# Fitting a nanobody to the MABP domain of MVB12A

A surface of loops and short stretches of strand poses an awkward chemical problem. At this site, prolines and other nonpolar residues lie among charged side chains and exposed backbone, so a binder has to cover the greasy parts without depriving polar groups of their partners. The target was the MABP domain of chicken multivesicular body subunit 12A (MVB12A).

Target sequence: AAPLSGVGWAAGPESAPAGWSVITISVEGSAANLGKGFGHKGGYLCVSTAAPGSAGPVVTDVQVLSDRNPQPAGYSRAPEFPEPRSGVSRKKRLYVRLQPRGAAETAVFDIKLSGKSRAVPQYMKIGEIGSFAIWCKKGA

Starting nanobody: QLQLVESGGGLVQAGGSMRLSCAASGSITGEAMGWHRQAPGKQRELVAAIFRGGTGYDDSVKGRFTISRDNTKNTVYLQMNSLKVEDTAVYYCARLDPLWNTVDYWGQGTQVTVSS

Predicted complex (target, then binder):
């Protein structure tokens, strides 16, 4: 499997840039809209995958933090599509650490979403947004 | 706004070395920078990138090419060693946006031709 080259937010499934995949379904099969949840536009996680052998960026870590937490050093706020002012939650922030491929010792290969009571085997839980837990699979 | 000007290309024999330079019209401190190449009949491809204190290389050039930068001169370099005929391409300097996985600014390119 190829590592992720990006993690972002899409306002709707059609909002992600070409080459990005929108995570529309949880592991239970529920619609995975992580937006505000009270009649506002939805927010979906989306990912891009590194081309095999490329020099481009790889995602080495993803964090979910409260908006009260400072931005972690070496991380960037995940992009929002179509633009930074989409309706994604203001209380939680998603941060990504990107490195050039040659600098990365480990990378994130997959993200899954689940209901809060469901564990996702072989994945590490990184946080919760709305009614969903967010899980990452890391590897070398 | 930002202009990127490549230099240092030309003709080189296989097995030889060449250093490309990319002069930026403004500060590149803290920016993600890269070199792409486009061989005849092929898509433009990222071959080397530098950002966040690290570097990355396409598998086809790993161990032979080295990207570096001098922030005081607003210049990015590509040292190319052990050149092969298949390295023949137009090489472009670029400022990258890793978050959007896009290119913000392109240079005009410099031709590198590797003869056997």
């Amino acid at each position: 499997a190829a590592p992720l080259s990006g993690v972002g937010w899409a306002a709707g499934p059609e909002s992600a840039p070409a080459g990005w995949s929108v995570i529309t379904i949880s592991v239970e099969g529920s619609a995975a809209n992580l937006g505000k949840g009270f009649g506002h536009k939805g927010g979906y996680l989306c990912v891009s995958t590194a081309a095999p052998g490329s020099a481009g960026p790889v995602v080495t870590d993803v964090q979910v933090l409260s908006d009260r937490n400072p931005q972690p050093a070496g991380y960037s706020r995940a992009p929002e599509f179509p633009e930074p002012r989409s309706g994604v939650s203001r209380k939680k922030r998603l941060y990504v650490r990107l490195q050039p491929r040659g600098a990365a010792e480990t990378a994130v290969f997959d993200i899954k979403l689940s209901g809060k009571s469901r564990a996702v085997p072989q994945y590490m839980k990184i946080g919760e947004i709305g009614s969903f837990a967010i899980w990452c699979k890391k590897g070398a | 706004q930002l202009q990127l000007v490549e230099s240092g290309g030309g003709l080189v024999q296989a097995g030889g070395s060449m250093r490309l330079s990319c002069a930026a019209s403004g500060s590149i401190t803290g920016e993600a920078m890269g070199w792409h190449r486009q061989a005849p009949g092929k898509q433009r491809e990222l071959v080397a990138a530098i950002f966040r204190g690290g570097t990355g290389y396409d598998d086809s050039v790993k161990g032979r090419f080295t990207i570096s930068r001098d922030n005081t001169k607003n210049t990015v370099y590509l040292q190319m060693n052990s050149l092969k005929v298949e390295d023949t391409a137009v090489y472009y300097c670029a400022r990258l946006d890793p978050l959007w996985n896009t290119v913000d600014y392109w240079g005009q390119g410099t031709q590198v031709t590797v003869s056997s």

Numbering runs sequentially along each chain, with no antibody scheme. Every structure and every effect on binding here was computed, not measured.

In the starting model, F51 in the binder's CDR2 loop lay against target P57, L98, Q99 and P100, and its neighbor R52 hydrogen-bonded to target S76. In CDR3, P98 met target P57, L99 covered target S76, P79 and L98, and W100 reached target P79 and F81. Framework residues L46 and D59 touched target A55 and G53, respectively. Each variant was made from, and compared with, the best design so far, called the template.

## 1. G53D/W100F/N101T

G53D/W100F/N101T was predicted to bind worse and was dropped. In CDR2, D53 gained a salt bridge to target R97 and a hydrogen bond to target Q99. In CDR3, F100 met target P57 instead of P79 and F81, and T101 lost the asparagine's faint contacts. Leaving P79 and F81 may have outweighed the polar gains, but the changes were not separated.

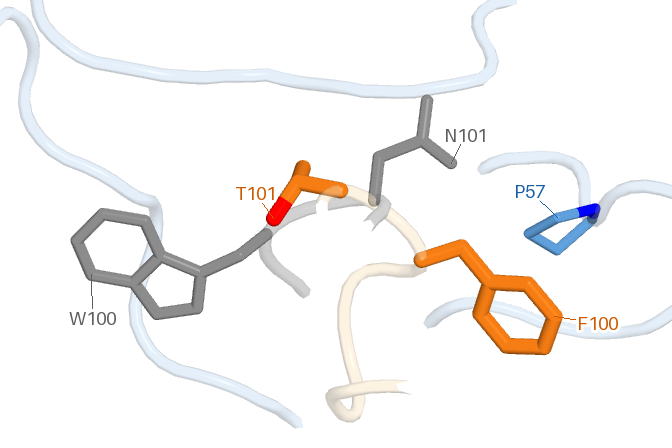
W100F and N101T near target P57, with the old binder overlaid on the new pose, old side chains gray, new ones orange and target residues blue. The close-ups each come from a single predicted structure, whose polar contacts are dashed; a bond that most other predictions lack is treated as absent in the text.

## 2. D58V

D58V, in CDR2, was expected to hurt, so the template stayed. The aspartate had only grazed target G53, S54 and A55, and the variant could not be placed reliably. Such light contacts do not explain the loss.

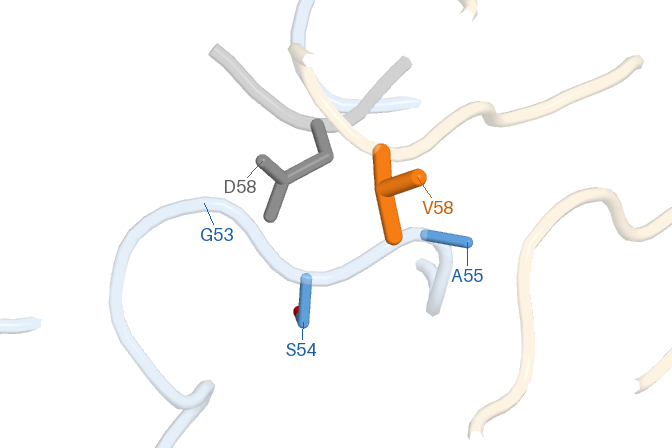
D58V beside target G53, S54 and A55.

## 3. R52D

R52D was predicted to bind better and became the template. This CDR2 position gave up its hydrogen bond to target S76, and the aspartate merely brushed target L98 and Q99. Removing a long cation near target R97 may have helped, though no new bond accounted for the gain.

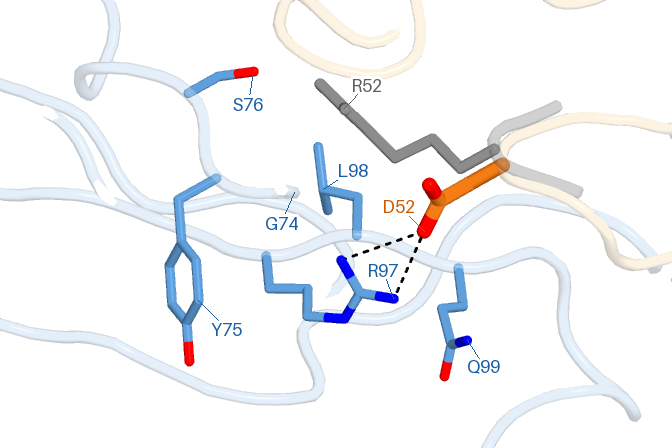
R52D among target G74, S76, R97, L98 and Q99.

## 4. D52V/T55L/D58V

D52V/T55L/D58V was computed to be highly unfavorable and was discarded. Three polar CDR2 residues that had only skimmed the target became hydrophobic, and no trustworthy pose emerged. D58V had already been unfavorable alone, but the share of the other changes is unknown.

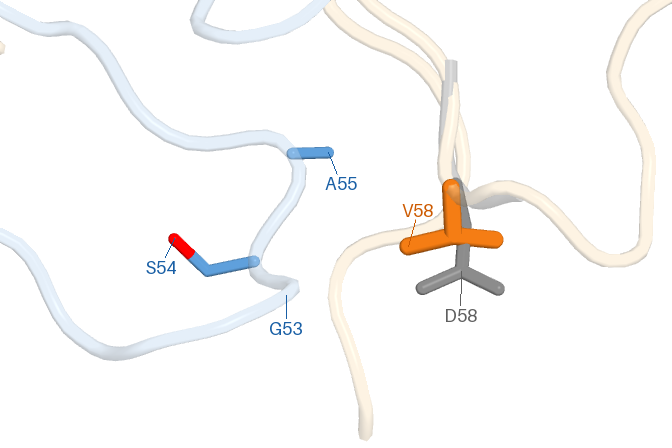
D58V near target G53, S54 and A55, with the old binder overlaid on the new pose.

## 5. F51L/D52N/L99S

F51L/D52N/L99S was predicted to stabilize the complex, and all three changes were carried forward. Of the earlier packing partners, L51 kept only target P100 and S99 only target P79, while N52 found no steady contact. Binder T55 and P98 gained backbone hydrogen bonds to target G102 and S76, respectively, and binder W100 moved from target P79 and F81 toward G56. Smaller side chains may have let the loops settle differently, but no single change can take the credit.

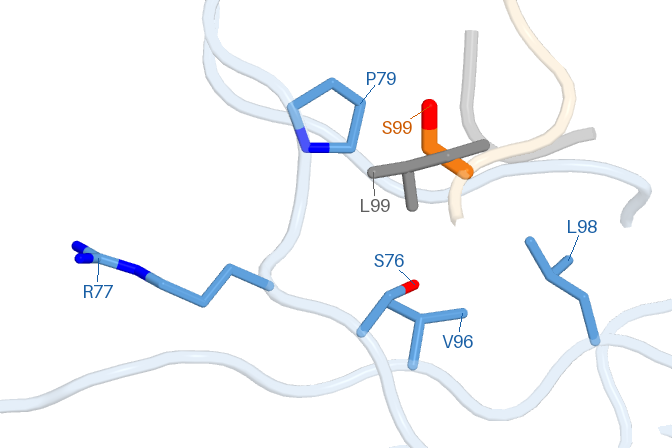
L99S beside target S76, P79 and L98.

## 6. W100Y

With W100Y, the nanobody was expected to be a stronger binder, and this variant became the template. The CDR3 tryptophan had lain across target G56, P57 and L98 to P100. Tyrosine instead rested against target P79, F81 and E83 and hydrogen-bonded to the E80 backbone. A ring tipped with a hydroxyl plausibly suits this loop, which offers both nonpolar surface and peptide groups.

Elsewhere, binder L51 gained target L98 and Q99, and binder N52 bonded to the backbone of target G74, while the recent bonds from binder T55 and P98 disappeared.

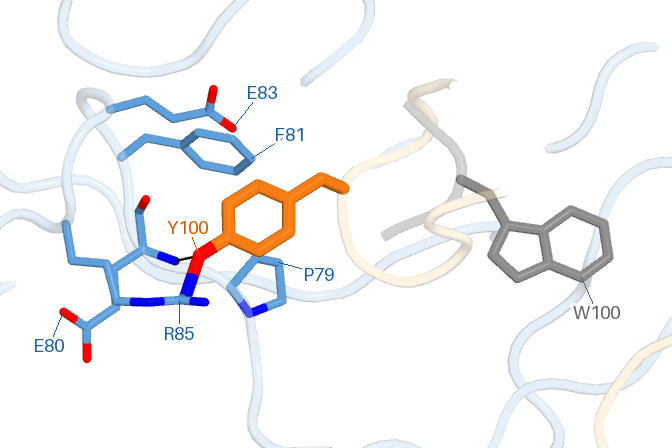
W100Y with target P79, E80, F81 and E83, the old binder overlaid on the new pose.

## 7. Y100E

Y100E was predicted to bind far worse, so tyrosine stayed. The variant had no reliable pose. Glutamate lacks the ring that had covered target P79 and F81, and its charge would probably be unwelcome beside target E80 and E83.

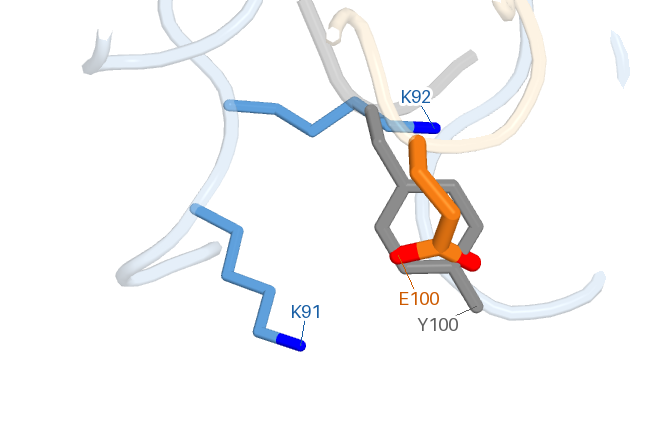
Y100E with target K91 and K92, the old binder overlaid on the new pose.

## 8. S99F

S99F was expected to hurt badly and was rejected. The CDR3 serine had hydrogen-bonded to target S76, whereas with phenylalanine the binder's placement became uncertain. Leucine had fitted here earlier, so the trouble may be the size and rigidity of the ring.

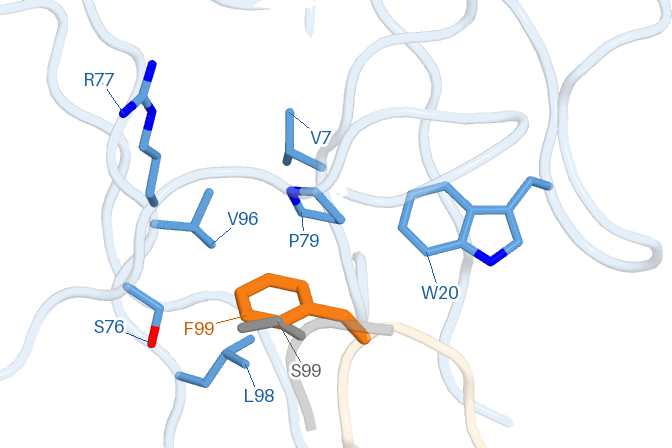
S99F among target W20, S76, P79, V96 and L98.

## 9. Y100M

Y100M was predicted to destabilize the complex greatly and was not kept. Methionine left the target's P79 to E83 loop for G56, P57 and P100, and binder S99 lost its bond to target S76. New contacts from binder A49 and N52 apparently could not compensate for the missing ring and hydroxyl.

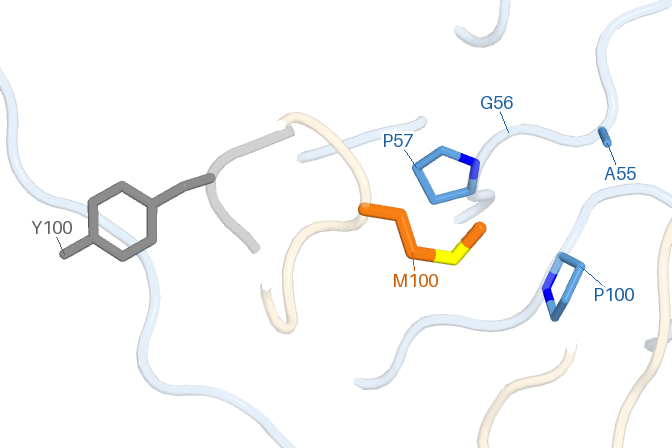
Y100M near target G56, P57 and P100, with the old binder overlaid on the new pose.

## 10. S99I

S99I was computed to be roughly neutral, and the template retained serine. Isoleucine traded the hydrogen bond to target S76 for packing against S76 and P79, while binder Y100 lost its bond to target E80. Added nonpolar contact may have balanced the polar losses.

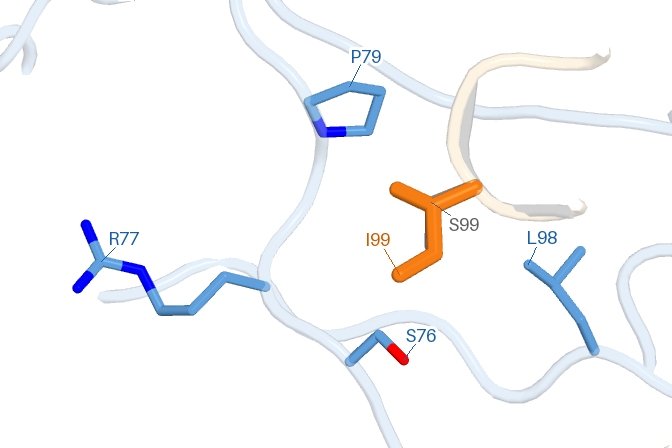
S99I beside target S76, R77, P79 and L98.

## 11. Y100F

Y100F was expected to give a much weaker binder and was set aside. Without its hydroxyl, the ring moved from target P79, F81 and E83 to G56, P57 and P100. CDR2 also lost contacts with target G74, L98 and Q99. The hydroxyl probably helps position the ring, although variant 10 suggests that its bond to target E80 is not the whole explanation.

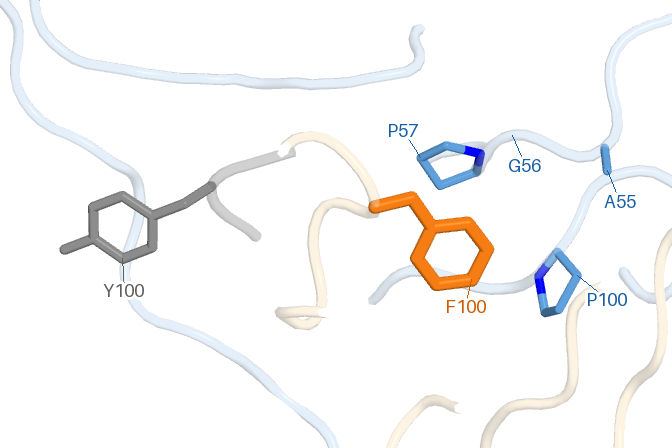
Y100F near target G56, P57 and P100, with the old binder overlaid on the new pose.

## 12. N52D/T55A/S99L

N52D/T55A/S99L was predicted to bind about as well as the template, which stayed in place. D52 lost the asparagine's bonds to the backbone of target G74 and L98, binder L51 lost its packing, and position 55 remained peripheral. Meanwhile L99 covered target S76, P79 and L98, and binder N101 reached target S5 and W20. Gains in CDR3 may have offset losses in CDR2.

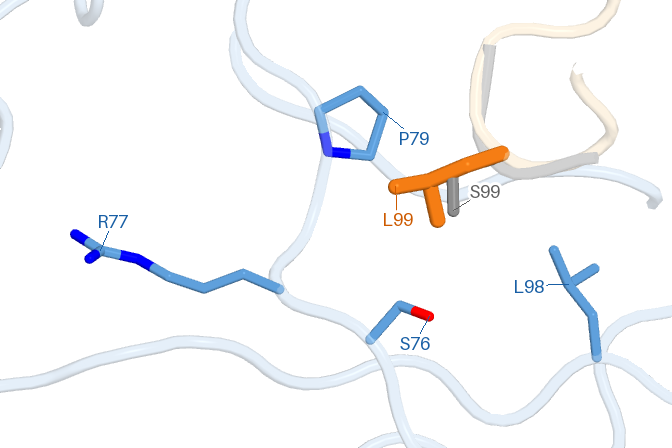
S99L beside target S76, R77, P79 and L98.

## 13. S99G

S99G was computed to be unfavorable and was dropped. Glycine lost the bond to target S76 and only grazed target W20, P79 and L98. The template's salt bridge between binder D59 and target R101 also vanished. Some side chain seems useful here, perhaps to steady CDR3.

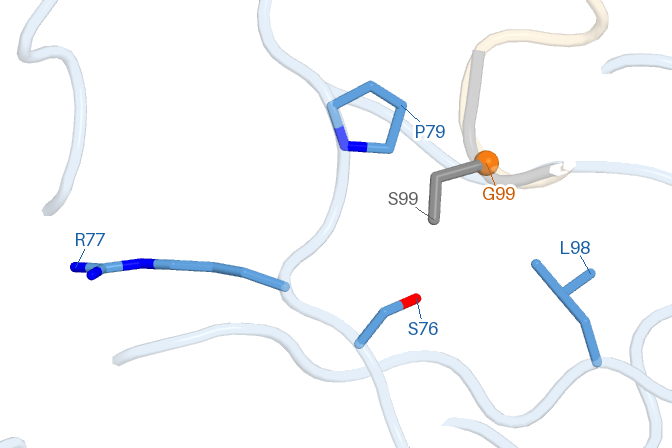
S99G with target S76, R77, P79 and L98.

## 14. P98I

P98I was expected to make little difference and was not adopted. Isoleucine preserved the CDR3 proline's contact with target P57 and added target L98, and binder N101 reached target W20. However, binder L51 slipped off target L98 and Q99, and binder N52 lost its bond to target G74, suggesting an even trade.

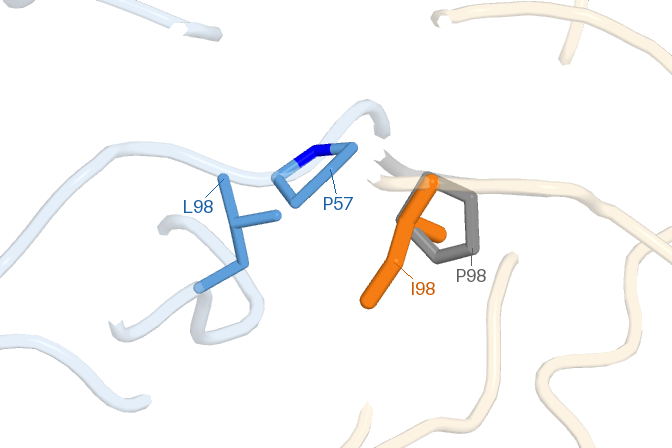
P98I against target P57 and L98.

## 15. G54A

G54A, in CDR2, was predicted to bind much worse, so glycine remained. Glycine had lightly touched target P100 and A103. Alanine pressed against P100, but binder D59 lost its salt bridge to target R101. Even a methyl group may shift a close-fitting loop or disfavor a turn that glycine makes easily.

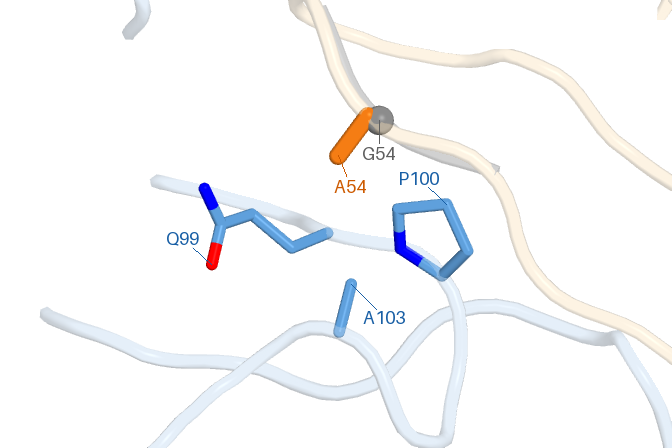
G54A beside target Q99, P100 and A103.

## 16. N52T

N52T was computed to be strongly unfavorable and was rejected. Asparagine had bridged the backbones of target G74 and L98, whereas the shorter, branched threonine held no steady contact. Binder L51 lost target L98 and Q99, and binder D59 lost target R101. Variant 12 had tolerated losing the asparagine's bonds, so the cost here may reflect the broken salt bridge and less compensation from CDR3.

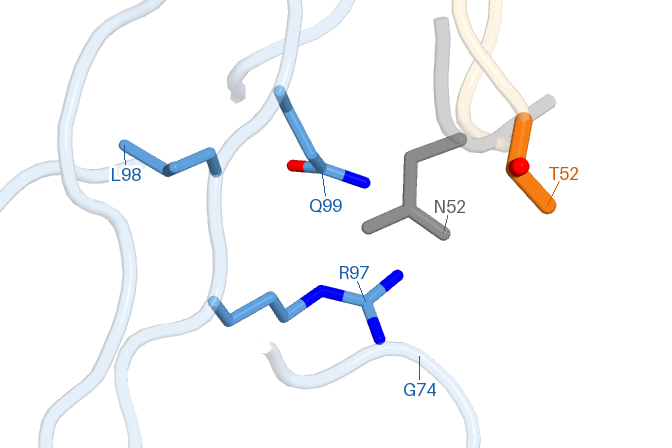
N52T among target G74, R97, L98 and Q99.

## 17. L51V/S99M/Y100W

L51V/S99M/Y100W was expected to be a far weaker binder and went no further. V51 retained only target P100, and M99 replaced serine's hydrogen bond with packing on target S76, P79, V96 and L98. W100 moved to the patch around target P57, and binder N52 lost its bonds to the target backbone. Reversing variant 6 probably contributed, but the changes cannot be disentangled.

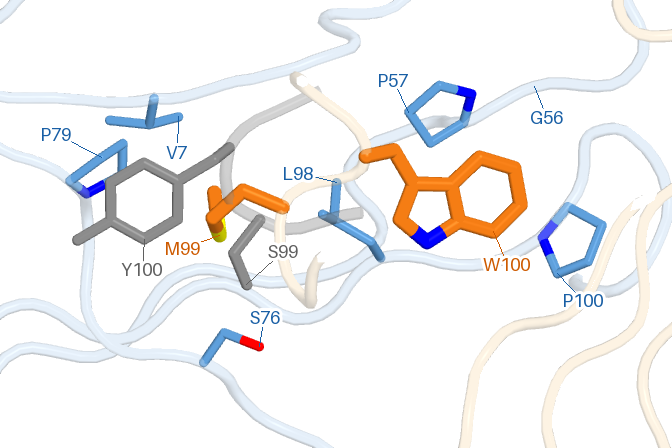
Y100W and S99M with target G56, P57, S76, P79 and L98, the old binder overlaid on the new pose.

## 18. L51K/N52D/Y100W

L51K/N52D/Y100W was predicted to destabilize the complex severely, leaving the template unchanged. K51 touched only target P100, D52 had no steady partner, and W100 again lay around target P57. Binder T55 and P98 gained backbone hydrogen bonds, but these apparently could not repay the combined loss of the leucine, asparagine and tyrosine contacts.

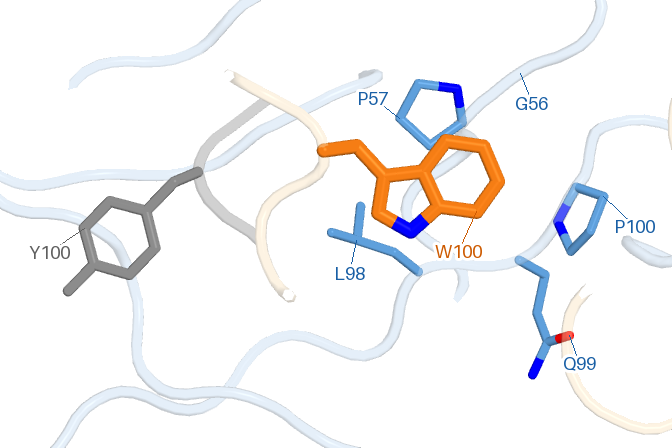
Y100W with target G56, P57, L98, Q99 and P100, the old binder overlaid on the new pose.

## The resulting design

The best design was variant 6, which differed from the start by F51L/R52N/L99S/W100Y. It was predicted to bind far better than the start, with a confidently modelled interface.

Final sequence: QLQLVESGGGLVQAGGSMRLSCAASGSITGEAMGWHRQAPGKQRELVAAILNGGTGYDDSVKGRFTISRDNTKNTVYLQMNSLKVEDTAVYYCARLDPSYNTVDYWGQGTQVTVSS

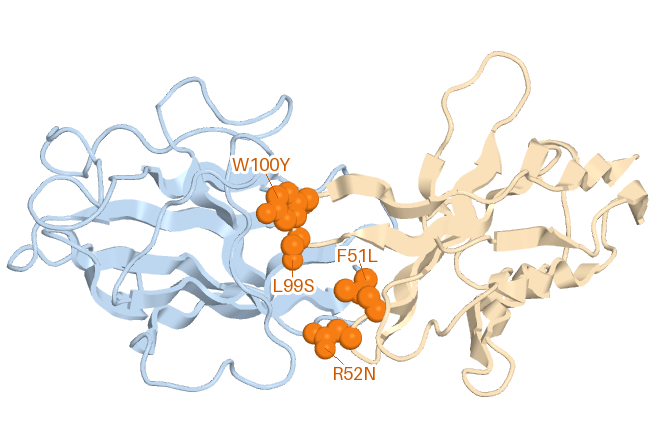
The final complex, with the target pale blue, the binder pale orange and side chains that differ from the start as orange spheres.

## What this target wants from a binder

The predictions most clearly favored tyrosine at binder position 100, with its ring against target P79, F81 and E83 and a hydrogen bond to the E80 backbone. Tryptophan did worse, and phenylalanine, methionine and glutamate far worse. Position 99 accepted either serine bonding to target S76 or a branched aliphatic residue, but disfavored glycine and especially phenylalanine. Position 98 took proline or isoleucine against target P57.

In CDR2, the favored combination was leucine at 51 along target L98 to P100, asparagine at 52 reaching the target backbone, and glycine at 54, although the leucine was never tested alone. Aspartate at 52 was tolerated in some settings, whereas the predictions argued against arginine or threonine there, alanine at 54 and valine at 58. They also favored preserving the framework's reach, with L46 on target A55 and D59 meeting target G53 and R101: the variants noted to lose that salt bridge were all predicted to bind worse.